# Side-chain replacements in a minibinder for a DUF7793 protein

The target was a DUF7793 domain-containing protein from Actinomycetes.

Target sequence: MATADKGYRVSWDERAGVARTDWQPGAHCDLALAKAIDEEIHALGRGRVLSLVDLRDGVQIDRDAREYFIDQNPHYRAVALVADNAPARMLANFFLGLKRGENPVRMFGSEADAIAWLQAQP

Starting binder: MDEERVERFREIVREEYPDAEAELMVELYVRLEEESELSGEELLAAFESGEPLADVPDDPEFRRAKAMLRRILEINARLEREFQ

Predicted starting complex, target first:
């Protein structure tokens, strides 16, 4: 109930074995919200998680919030992002592949591809 | 990024791509500066190596999106030299 008022929802997908972050259309994630989401992920009690984040429908994440999720967050084994725009997805994946982060992060055009990739991570 | 440099980029891509795609390419071009400290030549070399995109799955739009990114990086490297 209360989580719907924040514009996002964190949940555990038992079948896929991933943590999910889903958004209201057009949601905007600043750094403060990113920290709140991280706390909810940690509270799932599952250690380091495979994380699925659906960014379709105009979701925006500020640069510092993206860096918070990706670069130094110890709660993730891997992060898969889902987005519609193929050229933007290609640019994002190019820069993600340039970085030597501790956790793999990739962007996909469908939830199915994202989950398959997450389930293949060590 | 210098507004003159962005307008030069826009002029180039509008000759090569439909208007909607060209404007998207301009938006992506502006973001390059925020995403990396590598030079334009270093970015292009990294792209040509194939390594950064090696594990990206093919989808129906993959080849076109990759071609657009390559062109953005090529023009970026050119304009970096011109605006030095």
């Amino acid at each position: 109930m209360a989580t719907a008022d924040k514009g996002y929802r964190v949940s555990w997908d038992e079948r896929a074995g991933v943590a999910r972050t889903d958004w209201q259309p057009g949601a905007h994630c600043d750094l403060a919200l990113a920290k709140a989401i991280d706390e909810e992920i940690h509270a799932l009690g599952r250690g380091r998680v495979l994380s699925l984040v659906d960014l379709r429908d105009g979701v925006q994440i500020d640069r510092d919030a993206r860096e918070y999720f990706i670069d130094q967050n110890p709660h993730y084994r891997a992060v898969a992002l889902v987005a519609d725009n193929a050229p933007a997805r290609m640019l994002a994946n190019f820069f993600l592949g340039l970085k030597r982060g501790e956790n793999p992060v990739r962007m996909f055009g469908s939830e199915a591809d994202a989950i398959a990739w997450l389930q293949a991570q060590p | 990024m210098d507004e003159e440099r962005v307008e030069r980029f826009r002029e180039i891509v509008r000759e090569e791509y439909p208007d909607a795609e060209a404007e998207l390419m301009v938006e992506l071009y502006v973001r390059l500066e925020e995403e990396s400290e590598l030079s334009g030549e270093e970015l292009l070399a990294a792209f040509e190596s194939g390594e950064p995109l090696a594990d990206v799955p093919d989808d129906p739009e993959f080849r076109r999106a990759k071609a657009m990114l390559r062109r953005i990086l090529e023009i970026n490297a050119r304009l970096e030299r011109e605006f030095q």

All structures and outcomes here were computed, and none was confirmed by experiment.

## 1. Asp55→Ile/Asp59→Gln

Both binder aspartates sat in a loop, with no consistent hold on the target. The mutant was predicted to lower affinity. It could not be placed reliably, so contacts offered no explanation.

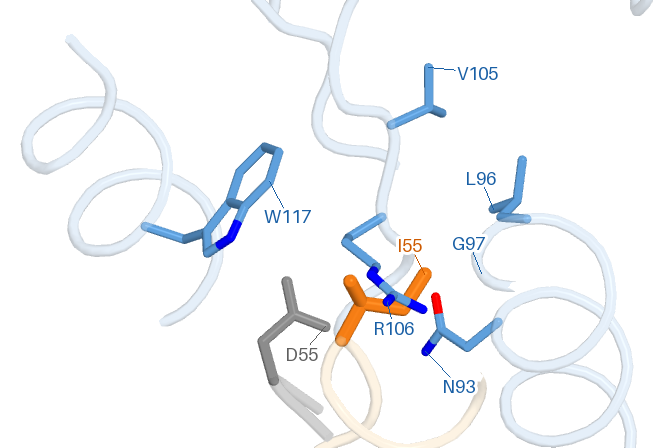
Asp55→Ile overlaid on the earlier pose near target Asn93 and Arg106, with the old side chain gray, the new one orange and target residues blue. Here and below, any dashes link polar atoms that lie close in one sampled model; the text goes by what most predictions agree on, which may be fewer bonds.

## 2. Pro52→Glu/Met68→Val

Neither the binder's loop residue Pro52 nor Met68, in helix 5, reliably reached the target. The predicted classification was affinity-reducing. The binding arrangement was uncertain, though losing proline may have loosened the loop.

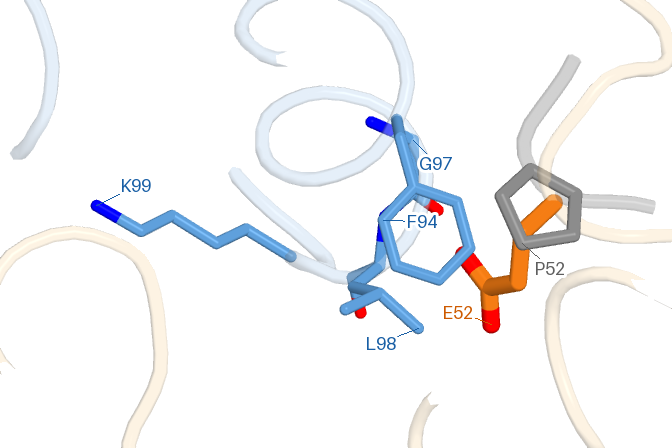
Pro52→Glu overlaid on the earlier pose, beside target Phe94, Gly97, Leu98 and Lys99.

## 3. Asp59→Gln/Leu69→Arg

Binder Asp59 had no regular partner, while Leu69, in helix 5, rested against target Leu91 and Phe94. Predicted affinity worsened sharply. No dependable pose emerged, plausibly because a charged side chain had displaced the starting design's hydrophobic foothold.

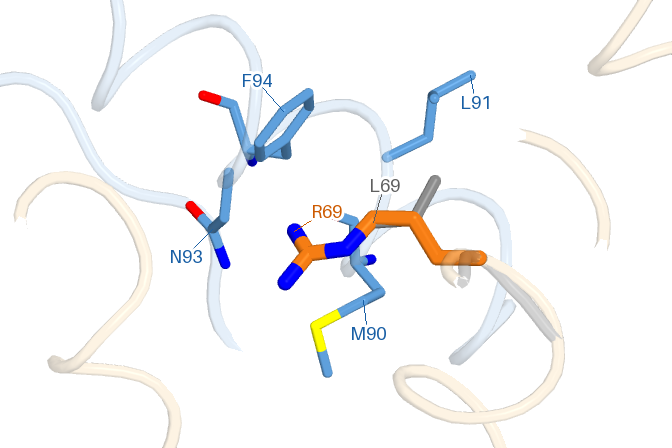
Leu69→Arg overlaid on the earlier pose, near target Met90, Leu91 and Phe94.

## 4. Glu35→Tyr/Met68→Phe

Binder Glu35, in helix 3, lacked a lasting target contact, as did Met68. The pair was predicted to roughly preserve affinity. Phe68 met target Phe94, and Tyr35 grazed Met90, Asn93 and Phe94, apparently too little to matter. The starting binder remained the working design.

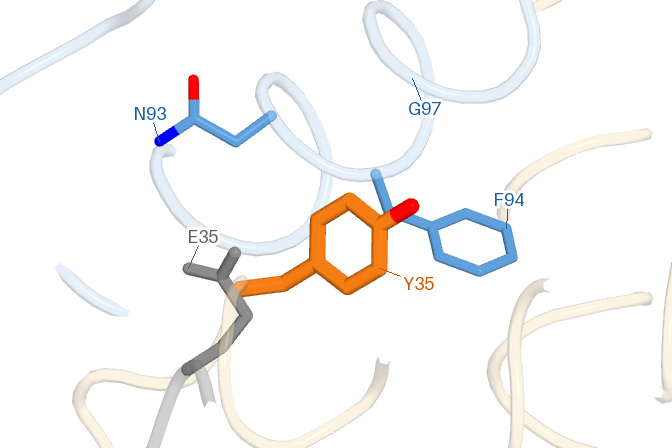
Glu35→Tyr with the old binder overlaid on the new pose, near target Asn93, Phe94 and Gly97.

## 5. Leu53→Ile/Phe62→Tyr

Neither Leu53, in a binder loop, nor Phe62, in helix 5, engaged the target consistently. The prediction classed this mutant as affinity-reducing. Both replacements were conservative, and without a trustworthy pose the decline went unexplained.

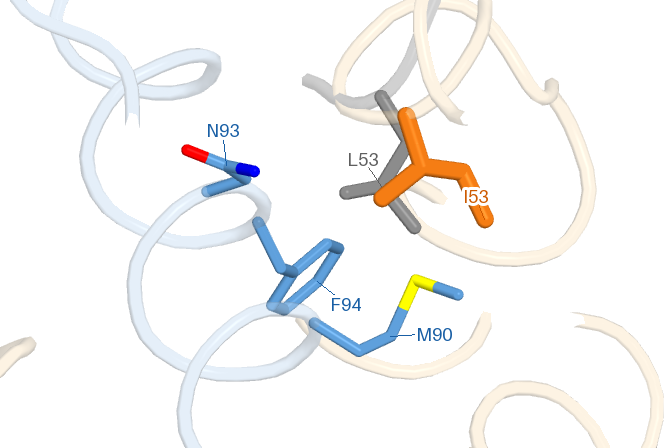
Leu53→Ile beside target Met90, Asn93 and Phe94.

## 6. Leu32→Asp/Phe62→Asn

The binder's loop residue Leu32, like Phe62, had no settled target partner. Predicted affinity improved greatly, and this mutant became the working design.

The binder shifted position. Asp32 brushed target Arg66, and Asn62 lay against Met90. Elsewhere, binder Leu24 reached target Asn85, Val56 met Met90, and Glu61 formed a salt bridge with Arg89. Trading bulky hydrophobic side chains for smaller polar ones may have allowed a better seating, but neither replacement could be credited alone.

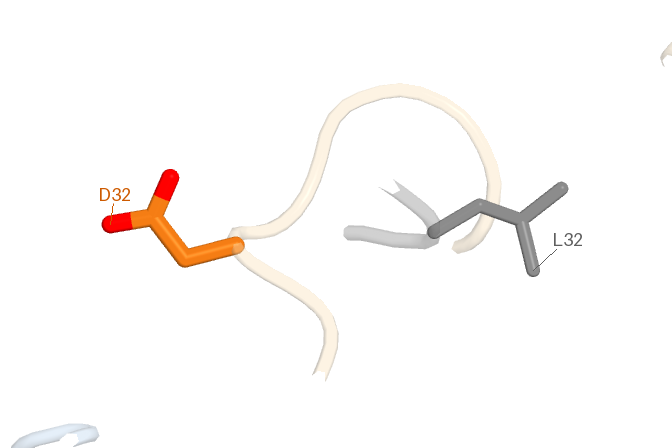
Leu32→Asp with the old binder overlaid on the new pose and no target residue close enough to draw.

## 7. Glu35→Asp/Asp55→Leu

In the new working design, Glu35 skimmed target Arg63 and Lys99, and Asp55 formed a salt bridge with Arg106. These replacements were predicted to lower affinity.

Asp35 met target Phe95 and binder Ala65 gained Pro87, but Leu55 only grazed Arg106. Binder Pro52 also lost its backbone hydrogen bond to that arginine. The polar links were probably surrendered for too little in return.

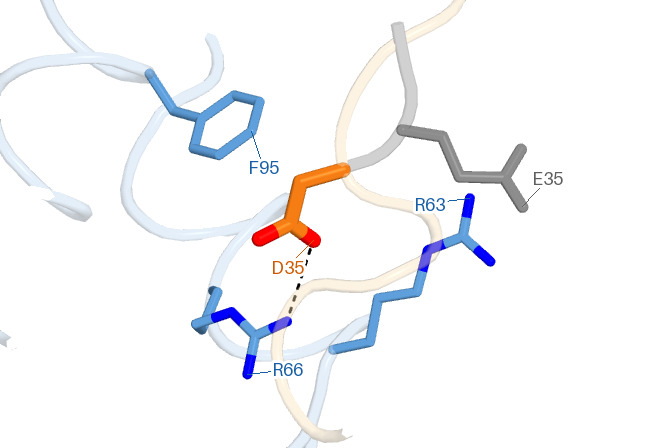
Glu35→Asp near target Arg63, Arg66 and Phe95.

## 8. Asn62→Trp/Leu73→Trp

In binder helix 5, Asn62 touched target Met90 and Leu73 touched Phe94. The mutant was classed as strongly affinity-reducing in the prediction. It adopted a different pose, with Trp62 against target Leu91, Ala92 and Phe95, and Trp73 against Met90. The large rings probably could not fit the previous arrangement.

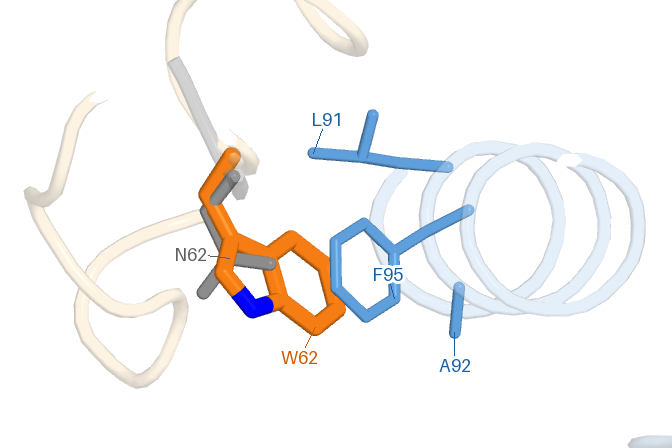
Asn62→Trp with the old binder overlaid on the new pose, beside target Leu91, Ala92 and Phe95.

## 9. Leu24→Arg/Leu43→Pro

Binder Leu24, in helix 2, covered target Asn85 and Pro87, while Leu43, in helix 4, leaned on Phe94 and Phe95. Computed affinity worsened. Arg24 kept only a glancing contact with Asn85, and Pro43 lost Phe95. Reduced hydrophobic coverage was a likely cause, and proline may also have strained its helix.

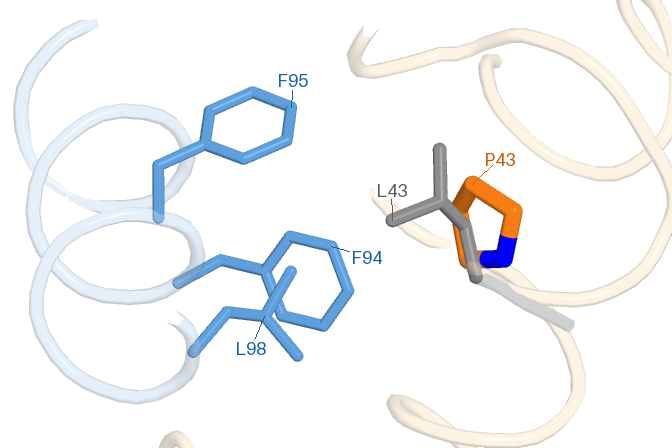
Leu43→Pro beside target Phe94, Phe95 and Leu98.

## 10. Glu35→Tyr/Leu69→Met

Binder Glu35 lightly touched target Arg63 and Lys99, and Leu69 nestled among Met90, Leu91 and Phe94. The pair came out as affinity-lowering in the model. Met69 kept the same partners, Tyr35 met Phe95, and binder Glu34 reached Arg63. These contacts did not explain the drop, although flexible methionine can cost more to hold in place than leucine.

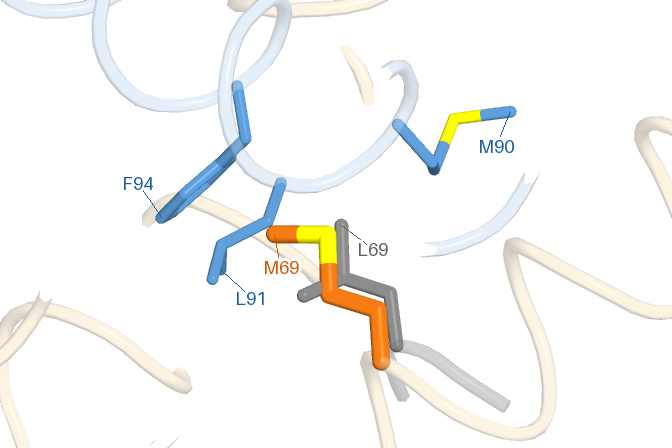
Leu69→Met among target Met90, Leu91 and Phe94.

## 11. Phe47→Leu/Asp55→Gln

Binder Phe47, in helix 4, lay against target Phe94, and Asp55 paired with Arg106. The predicted class was affinity-reducing.

Leu47 still reached Phe94, but neutral Gln55 merely brushed Arg106, and binder Pro52's backbone hydrogen bond disappeared. Binder Asp32 and Glu34 gained contacts with Phe95 and Arg63, respectively. As in mutant 7, the weakened hold on Arg106 was a suspect, though the lost aromatic ring may also have mattered.

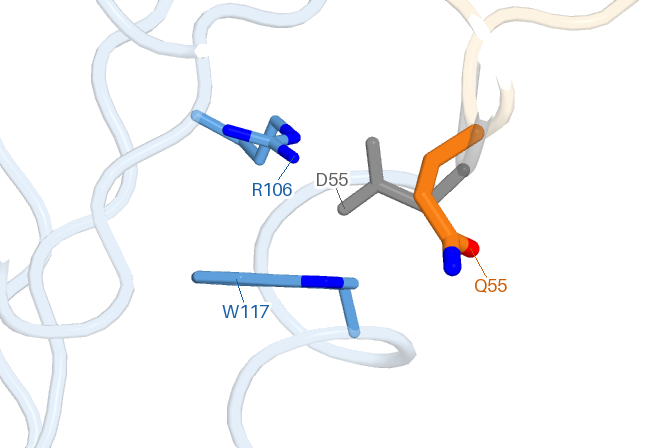
Asp55→Gln near target Arg106 and Trp117.

## 12. Glu35→Leu/Asn62→Asp

Binder Glu35 sat at the fringe of target Arg63 and Lys99, and Asn62 rested on Met90. Modelled affinity fell steeply. Leu35 just reached Phe95, while Asp62 kept Met90 and added a salt bridge with Arg89. Nothing in those contacts accounted for so large a loss, though burying a charge beside methionine could have been costly.

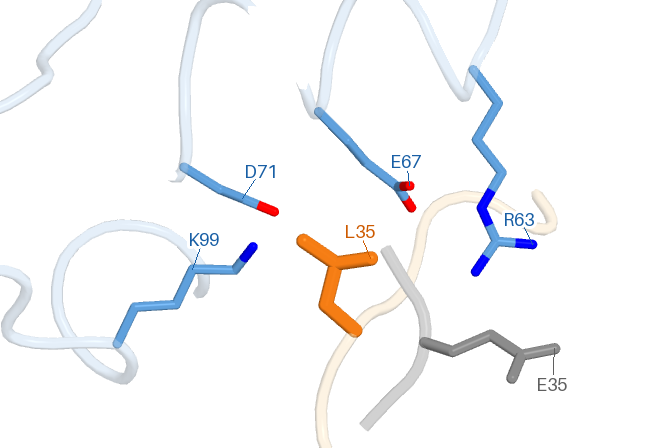
Glu35→Leu near target Arg63, Glu67, Asp71 and Lys99.

## 13. Asp55→Trp

This replacement involved only the binder loop aspartate that formed the salt bridge with target Arg106. It was predicted to enhance affinity and was carried into the working design.

Trp55 spread across target Asn93, Arg106 and Phe108. Binder Asp32 gained Phe95 and Ala65 gained Pro87, while Leu38 lost Leu98 and Pro52 lost its hydrogen bond to Arg106. Tryptophan's broad ring can lie against both arginine and aromatic side chains, which probably repaid the lost salt bridge in a way leucine and glutamine had not.

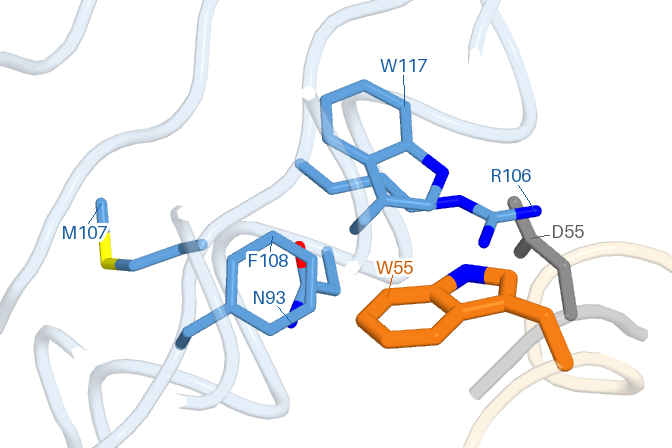
Asp55→Trp beside target Asn93, Arg106 and Phe108.

## 14. Glu35→Leu

Binder Glu35 now formed a salt bridge with target Arg66 and touched Phe95. The predicted classification was affinity-neutral, and the working design stayed unchanged. Leu35 retained Phe95, so a better hydrophobic match may have offset the missing charge pair. This also cast suspicion on Asp62 in mutant 12, although the background differed.

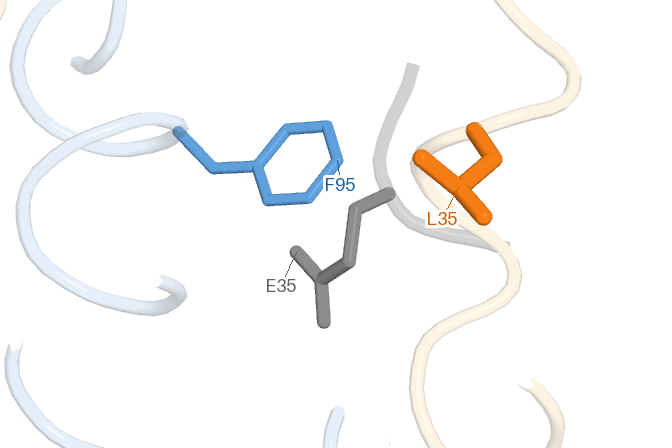
Glu35→Leu with the old binder overlaid on the new pose, next to target Phe95.

## 15. Ala46→Phe/Phe47→Val

These neighbors in binder helix 4 both pressed against target Phe94. Predicted affinity dropped substantially. No reliable pose was found, but added bulk at 46 and a smaller side chain at 47 may have spoiled the fit around that ring.

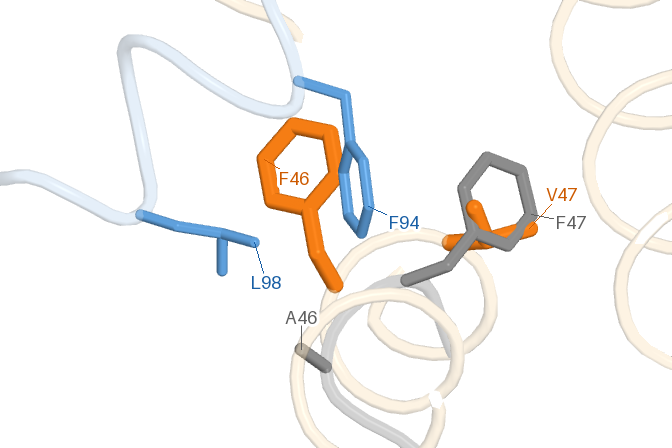
Ala46→Phe/Phe47→Val overlaid on the earlier pose, near target Phe94 and Leu98.

## 16. Asp32→Trp/Leu69→Tyr

Binder Asp32 bordered target Leu91 and Phe95, while Leu69 contacted Met90, Leu91 and Phe94. The mutant was predicted to lower affinity markedly. Its placement was uncertain, and crowding around Leu91 by the larger side chains was one possible reason.

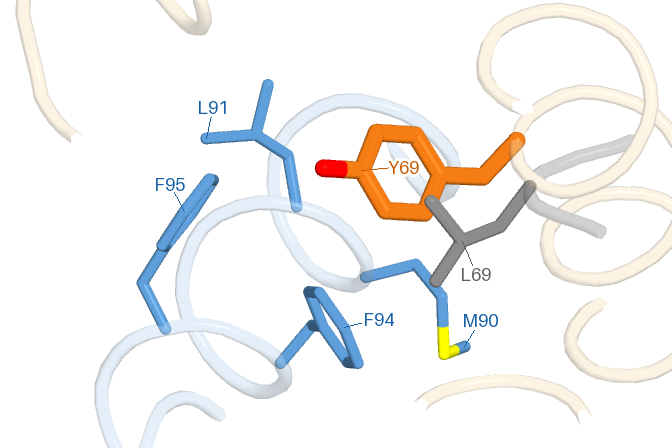
Leu69→Tyr among target Met90, Leu91, Phe94 and Phe95.

## 17. Glu34→Arg/Glu35→Leu

In binder helix 3, Glu34 had no persistent partner, while Glu35 engaged target Arg66 and Phe95. The prediction classed the pair as affinity-enhancing, and it entered the working design.

Both new residues lay against Phe95, which binder Ser36 no longer touched. Arg34 came close to the like-charged target Arg66, but binder Glu33 gained salt bridges with Arg63 and Arg66. Since Leu35 alone had changed little, Arg34 appeared to supply the gain, at least alongside leucine, perhaps by covering Phe95 and repositioning Glu33.

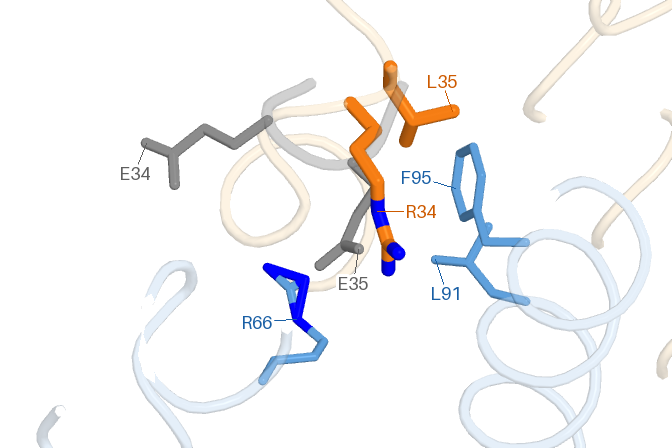
Glu34→Arg/Glu35→Leu with the old binder overlaid on the new pose, near target Arg66, Leu91 and Phe95.

## 18. Leu24→Arg/Phe47→Glu

Binder Leu24 rested on target Asn85 and Pro87, and Phe47 on Phe94. Computed affinity worsened considerably. The binder took another pose, with Arg24 hydrogen-bonded to the backbone of target Gly97 and Glu47 against Leu91. Charging these hydrophobic positions probably made the former arrangement unfavorable.

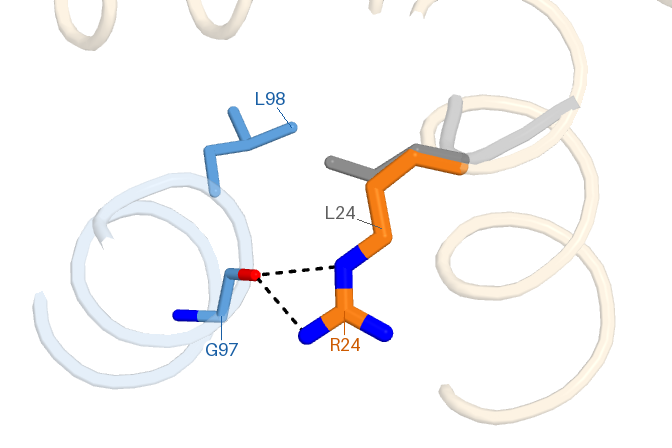
Leu24→Arg with the old binder overlaid on the new pose, near target Gly97 and Leu98.

## The resulting design

Mutant 17 was the best overall, carrying Leu32→Asp/Glu34→Arg/Glu35→Leu/Asp55→Trp/Phe62→Asn. Its interface was modelled with confidence, and its predicted binding was far better than the starting binder's.

Final sequence: MDEERVERFREIVREEYPDAEAELMVELYVRDERLSELSGEELLAAFESGEPLAWVPDDPENRRAKAMLRRILEINARLEREFQ

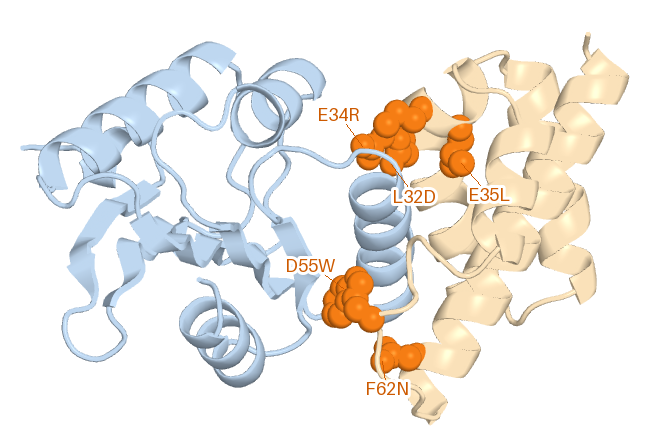
The final complex, with the target pale blue, the binder pale orange and side chains that differ from the start as orange spheres.

## What this target wants

The predictions favored hydrophobic coverage of the target helix bearing Pro87, Met90, Leu91, Phe94 and Phe95. Binder Leu43, Ala46, Phe47, Leu69 and Leu73 surrounded Phe94, supported by Pro52 and Leu53. Leu24 and Leu28 covered Pro87, while Arg34 and Leu35 met Phe95. Small polar residues at binder positions 32 and 62, introduced together, accompanied the largest gain.

At the edges, the predictions favored a broad aromatic ring at binder position 55, against target Arg106 and Phe108. Acidic binder residues matched the other arginines: Glu33 with Arg63 and Arg66, Glu37 with Arg63, and Glu61 with Arg89.

The changes to avoid, as far as paired replacements could show, were charges at binder positions 24, 47, 62 and 69, bulky rings at 32, 46, 62, 69 and 73, and proline at 43. Giving up Asp55's salt bridge was favored only when tryptophan supplied broad contact in its place.